Researcher: The target is Doc, the death on curing toxin, from Gemmataceae: MSFDVSANAREDVAAAIRVYNTHPEPNGGALLAEIEAAFVRIAEMPRLCSPVEDGVPGCEIREYFIERFRQRVIYLMNGDDVLVVAVVHATRRTGAWHRNLPTDPPAGAS

The starting design is a 66-residue minibinder: RPLSELTPEEKARRLRFTASRVDFRLGVYEILVEKMGLSPEEAEQVKKIFEDMLRKLREEAERVLQ

A model of the two together, with the target as the first chain:
């Protein structure tokens, strides 16, 4: 099993950290810590997390929800390999993260 | 579970996962400091966050290799 984070997801994380560091009580460090904890939980048991409701046909895509910051950590499965493709706030539009998917995503069994 | 009980393959898997997390943090740090126009105060806050977390990950990797 491999675990990786796409370039677009890294940009998502950087943008979120900056937002939470511009508050009078900056907490971008706490956000990063929660995202790292999510990665550990995903890597331990990647199929315990829920499939996304705004998925793409033919791809196995799941999410881990970070309740404190209301962030969806969205990842694509390829067999047992994990690629984190997006980190988006729960209020973002349905499917806003689809442009983050790789050009040739691995085909899932559906 | 104690690290001394891991097989060589289990240690390698943990090291690859740790390496991926280090690479993730370095990539995010690069985006923040090189692409986002941080103020000096923002840049210092970001630097402290990442230096501490990278040190902890490196220490974890060293323990797995023992």
């Amino acid at each position: 099993m491999s675990f990786d984070v796409s370039a677009n997801a890294r940009e998502d994380v950087a943008a979120a950290i900056r937002v939470y560091n511009t508050h009078p009580e900056p907490n971008g460090g706490a956000l990063l810590a929660e995202i790292e904890a999510a990665f550990v939980r995903i890597a331990e048991m990647p199929r315990l997390c829920s499939p996304v409701e705004d998925g793409v046909p033919g791809c196995e895509i799941r999410e881990y929800f970070i309740e404190r910051f209301r962030q969806r950590v969205i990842y694509l499965m390829n067999g047992d390999d994990v690629l984190v493709v997006a980190v988006v706030h729960a209020t973002r539009r349905t499917g806003a993260w689809h442009r983050n998917l790789p050009t040739d995503p691995p085909a899932g069994a559906s | 579970r104690p690290l001394s009980e891991l097989t060589p393959e289990e240690k390698a898997r943990r090291l690859r996962f740790t390496a991926s997390r280090v690479d993730f943090r370095l990539g995010v740090y690069e985006i923040l400091v090189e692409k986002m126009g941080l103020s000096p105060e923002e840049a210092e806050q970001v630097k402290k966050i990442f230096e501490d977390m990278l040190r902890k990950l490196r220490e974890e990797a060293e323990r797995v290799l023992q």

Where does it sit?

Modeller: Mostly across two target helices, one running through R10, A14, I17 and R18, the other through L32, E36 and F39, with the strand at F3 to V5 alongside. The binder covers this site with two helices and their connecting loop. All structures and changes in binding here are computed, not measured. Each mutant is compared with the template, the best design so far.

Researcher: Which way does binding move with binder substitutions M36S+Q45E?

Modeller: It is predicted to deteriorate. Binder loop residue M36 lies against target A14, A15 and R18, while Q45 in the second helix grazes target N21 and P26. Neither replacement keeps a steady contact. Serine is probably too short to cover methionine's patch, though either substitution could be responsible.

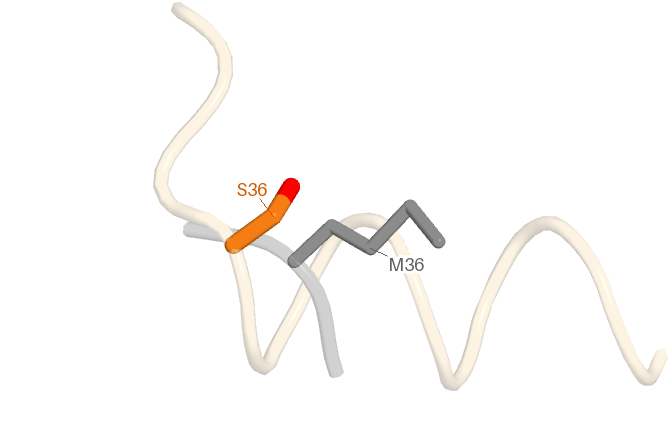
M36S, with no target residue near enough to draw; close-ups show old side chains in gray, new ones in orange and target residues in blue. These views use one predicted model apiece and draw its polar contacts as dashes; only those that persist from model to model count as bonds in the text.

Researcher: Quick check on E42D: gain, loss or wash?

Modeller: A predicted loss. Binder E42, in the second helix, brushes target R18 and T22, and the shorter aspartate holds neither. Binder M36 and L38 also stop packing against R18, suggesting a disturbance around that arginine.

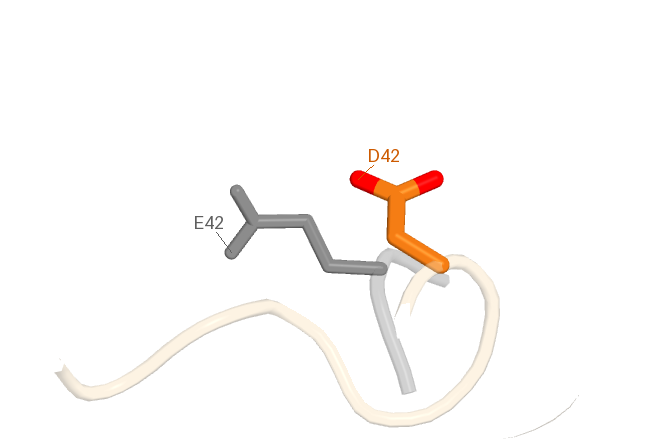
E42D, with no target residue close enough to show.

Researcher: Does Q45V+M53Q push affinity up or down?

Modeller: Up, by prediction, so this becomes the template. Valine grazes target N21 and P26 much as glutamine did. Further along the binder's second helix, Q53 gives up methionine's packing on target L32 and A33. These contacts don't explain the gain, and neither substitution can take sole credit.

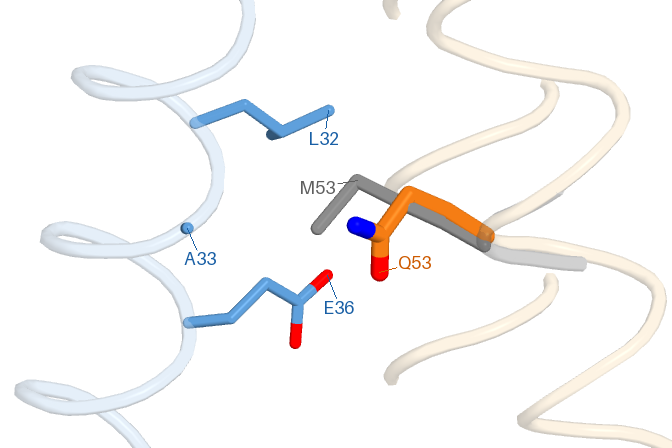
M53Q beside target L32, A33 and E36.

Researcher: Could V45Y+F50N give a tighter hold?

Modeller: No, a looser one is expected. Tyrosine reaches target G28 and G29, but asparagine loses the packing of binder F50 on target I17 and L32. Uncovering that hydrophobic pair may cost more than the tyrosine offers.

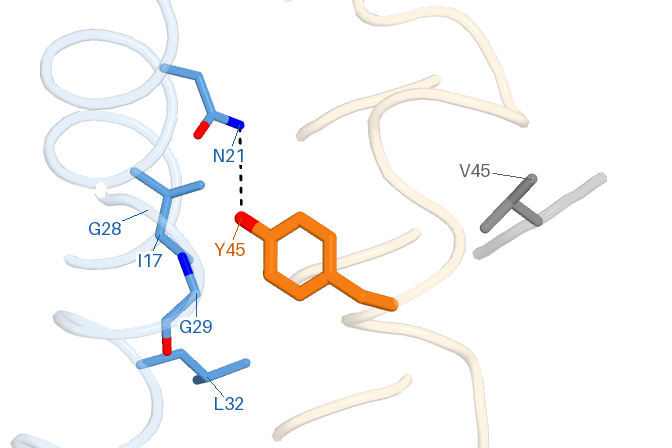
V45Y with target I17, N21, G28, G29 and L32.

Researcher: Up, down or flat after R21K?

Modeller: Flat, in the prediction, so the template stays. R21, on the binder's first helix, forms a salt bridge with target E36. Lysine keeps the charge but loses the bridge and only skims target V40, so that pairing seems to contribute little.

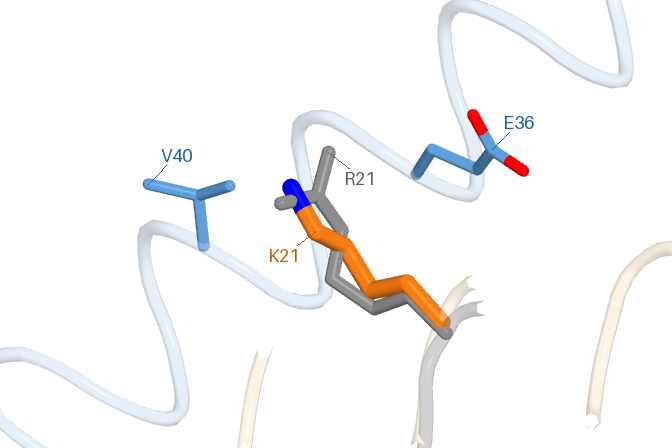
R21K near target E36 and V40.

Researcher: What direction does E42D take on the current template?

Modeller: Predicted binding deteriorates sharply. In this template, binder E42 forms a salt bridge with target R18. Aspartate instead packs against and hydrogen-bonds to target N21. The charge is unchanged, so glutamate's extra reach probably matters.

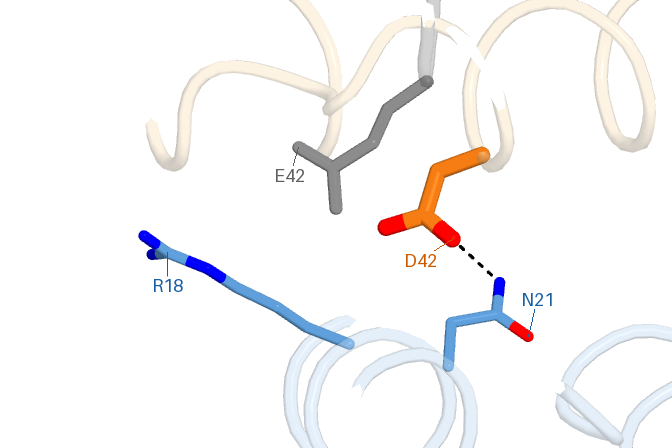
E42D with target R18 and N21.

Researcher: Is M36S+V45Q a gain, a loss or a wash?

Modeller: A computed loss. Binder S36 keeps the backbone hydrogen bond and packing with target R18 but leaves A14 and A15, while binder Q45 settles against target P26. The exposed alanines are a plausible cost, although this also undoes the valine substitution.

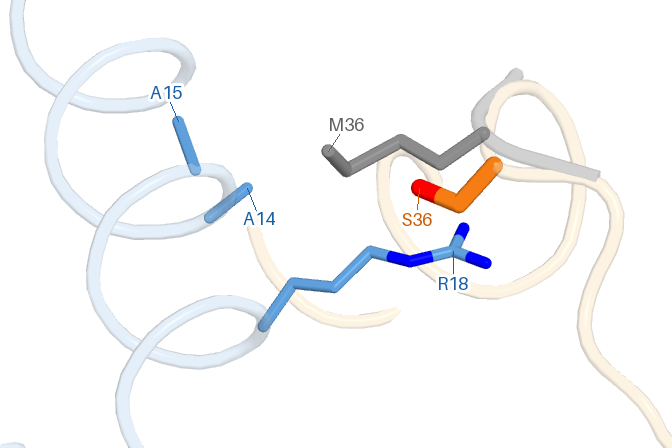
M36S facing target A14, A15 and R18.

Researcher: Would you expect L32I to raise or lower affinity?

Modeller: Lower it, according to the model. Binder L32, in the first helix, rests on target A14 and I17, and so does isoleucine. Binder K35 even gains a salt bridge to target E11. The contacts leave the decline unexplained, though branching nearer the backbone may fit less well.

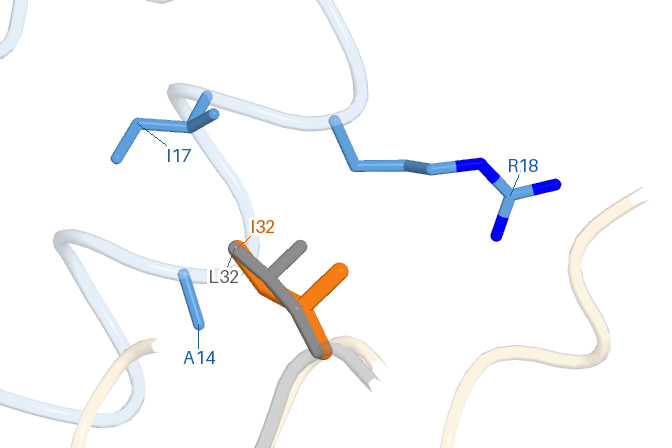
L32I against target A14, I17 and R18.

Researcher: Might F17I+V45S tighten the grip?

Modeller: No, the modelled grip loosens. Binder F17, in the first helix, fills a hydrophobic patch of target F3, F39, V40 and A43. Isoleucine keeps only A43, while binder S45 hydrogen-bonds to target N21. Losing the ring's broad coverage is the likelier cause, but the pair doesn't isolate it.

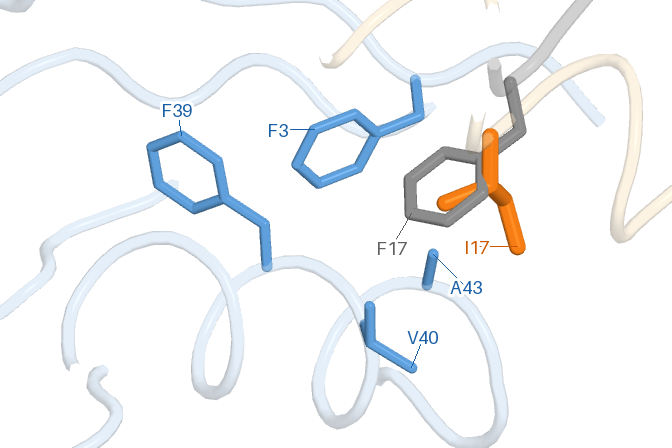
F17I among target F3, F39, V40 and A43.

Researcher: And binding after L32Y: up, down or flat?

Modeller: Far down, by prediction. Tyrosine retains target A14 and I17 and adds R18, but binder L38 loses R18 and binder F50 loses I17. The ring may crowd its neighbours. Together with isoleucine, it suggests this spot prefers leucine's particular shape.

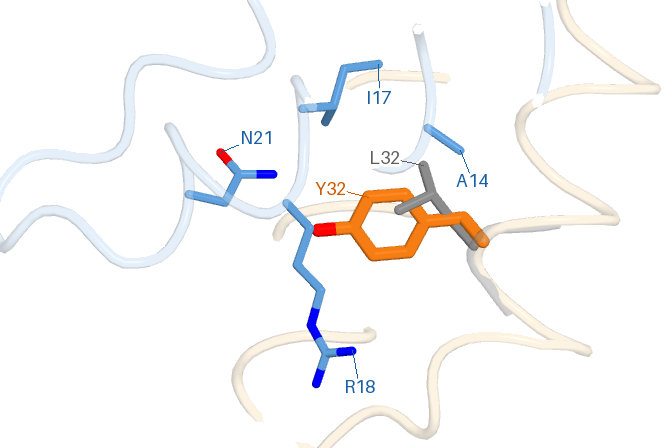
L32Y with target A14, I17, R18 and N21.

Researcher: How does binding respond to E42H?

Modeller: It is predicted to deteriorate greatly. Histidine trades the salt bridge with target R18 for packing on target N21 and a hydrogen bond to its backbone. As with aspartate, contact with N21 appears a poor replacement for pairing with the arginine.

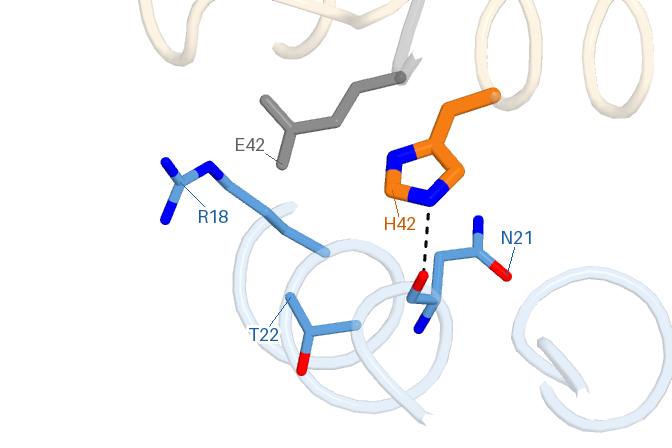
E42H near target R18, N21 and T22.

Researcher: Gain, loss or wash for I31S+L32A?

Modeller: A large predicted loss, with no reliable bound structure from which to read new contacts. In the template, binder I31 packs on target R10, E11 and A14, and binder L32 on A14 and I17. Shrinking both presumably removes much of the hydrophobic cover for that helix.

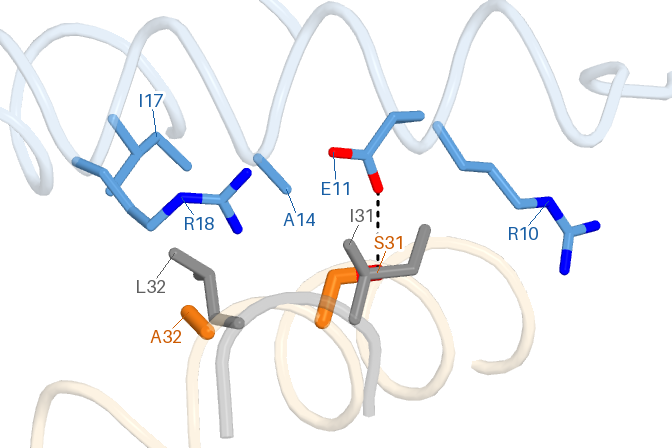
I31S+L32A with target R10, E11, A14, I17 and R18.

Researcher: In your view, does M36S+V45M move affinity up or down?

Modeller: Down, as computed. Binder M45 packs on target N21 and P26, while binder S36 again keeps R18 but not A14 or A15. Every mutant carrying M36S has fared worse, which points to the missing methionine, although position 45 always changes with it.

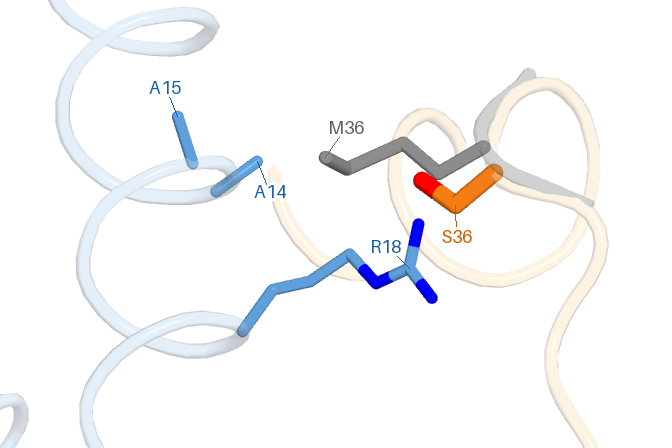
M36S alongside target A14, A15 and R18.

Researcher: Could L38Y make the binder hold on more tightly?

Modeller: No, the predicted hold is much looser. Binder loop residue L38 packs on target R18. Tyrosine does too, adding a hydrogen bond to target N21, but the salt bridge from binder E42 to R18 disappears. The bulkier ring may disrupt that pairing.

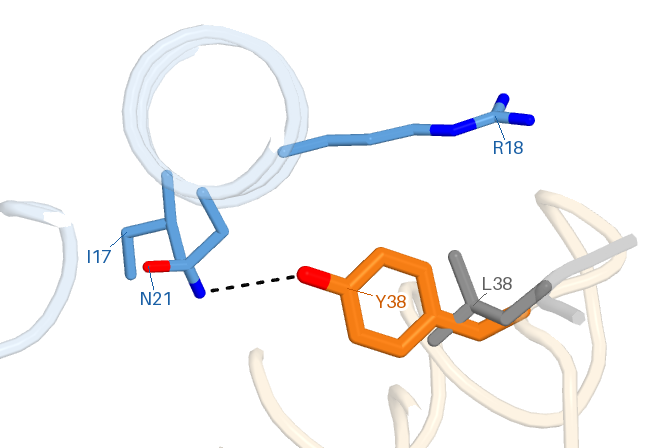
L38Y beside target I17, R18 and N21.

Researcher: R21A: up, down or flat?

Modeller: Predicted flat, and the template is unchanged. Alanine loses the salt bridge to target E36 and makes no steady contact. Since lysine is tolerated too, the bridge looks dispensable.

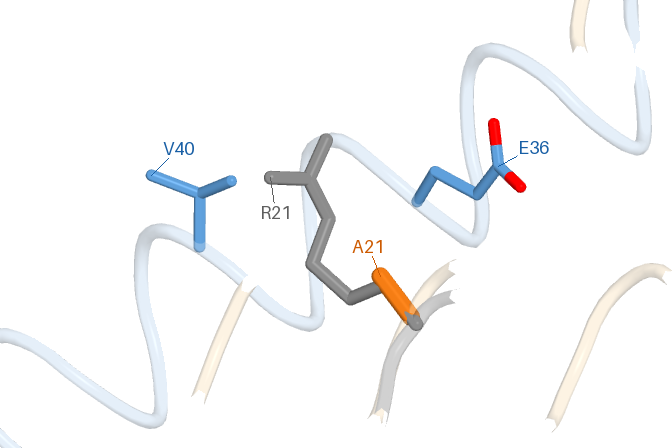
R21A near target E36 and V40.

Researcher: What is the direction of any change with T18I?

Modeller: Predicted binding improves, making this the template. Neither residue at this position in the binder's first helix steadily touches the target. Elsewhere, binder K35 pairs with target E11 and binder Q53 packs on target L32, while binder F24 leaves target E36. The K35 bridge also appears in weaker mutants, so it is an unconvincing explanation. Isoleucine may act indirectly, perhaps by suiting the helix better than threonine.

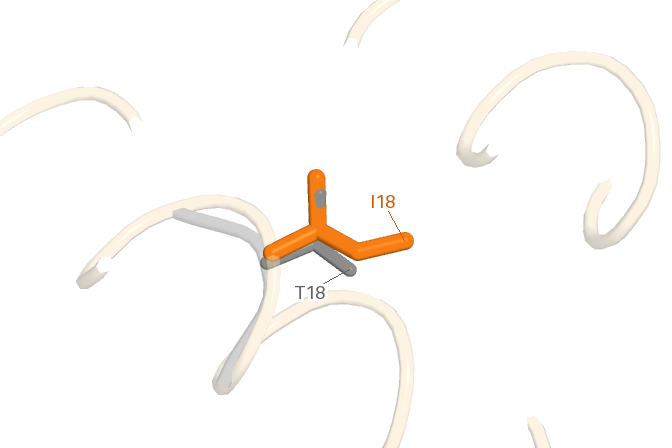
T18I, with no target residue near enough to appear.

Researcher: Does R25A come out a gain, a loss or a wash?

Modeller: A predicted gain, and it is carried forward. Binder R25, in the first helix, packs against target E36 and forms a salt bridge with it. Alanine does neither. Binder Q53 now packs on E36, and binder F24 loses target L32. An exposed salt bridge may barely repay the cost of fixing and desolvating arginine, and alanine favors helices, but those reasons are inferences.

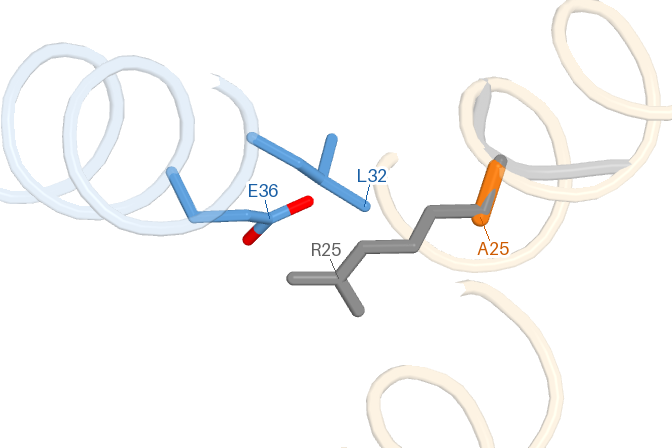
R25A with target L32 and E36.

Researcher: Which design is best overall?

Modeller: The one carrying T18I+R25A+Q45V+M53Q, predicted to bind far better than the start, with a confidently modelled interface: RPLSELTPEEKARRLRFIASRVDFALGVYEILVEKMGLSPEEAEVVKKIFEDQLRKLREEAERVLQ

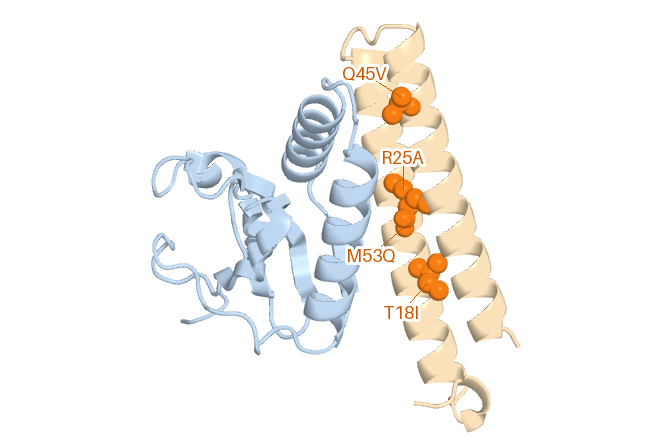
The final complex, with the target pale blue, the binder pale orange and side chains that differ from the start as orange spheres.

Researcher: So what does this target want from a binder?

Modeller: The predictions favor hydrophobic coverage with closely fitted shapes. That means leucine at binder position 32 over target A14 and I17, and leucine at 38 against target R18. Paired substitutions suggest, less firmly, keeping binder F17 on the target's F3 and F39 patch, F50 on target I17 and L32, and I31 and M36 around target A14. Binder F24 and V28 also pack centrally, and S20 and D23 make polar contacts, but none of these is varied.

The charged contact the predictions favor most is glutamate at binder position 42, long enough to reach target R18. Salt bridges to target E36 seem unnecessary: binder position 21 tolerates lysine or alanine, and 25 prefers alanine. Isoleucine at 18 is favored, as is V45 together with Q53, without a clear explanation from the contacts. The predictions argue against tyrosine at 32 or 38, shrinking the main hydrophobic side chains, and trading the R18 salt bridge for a hydrogen bond to target N21.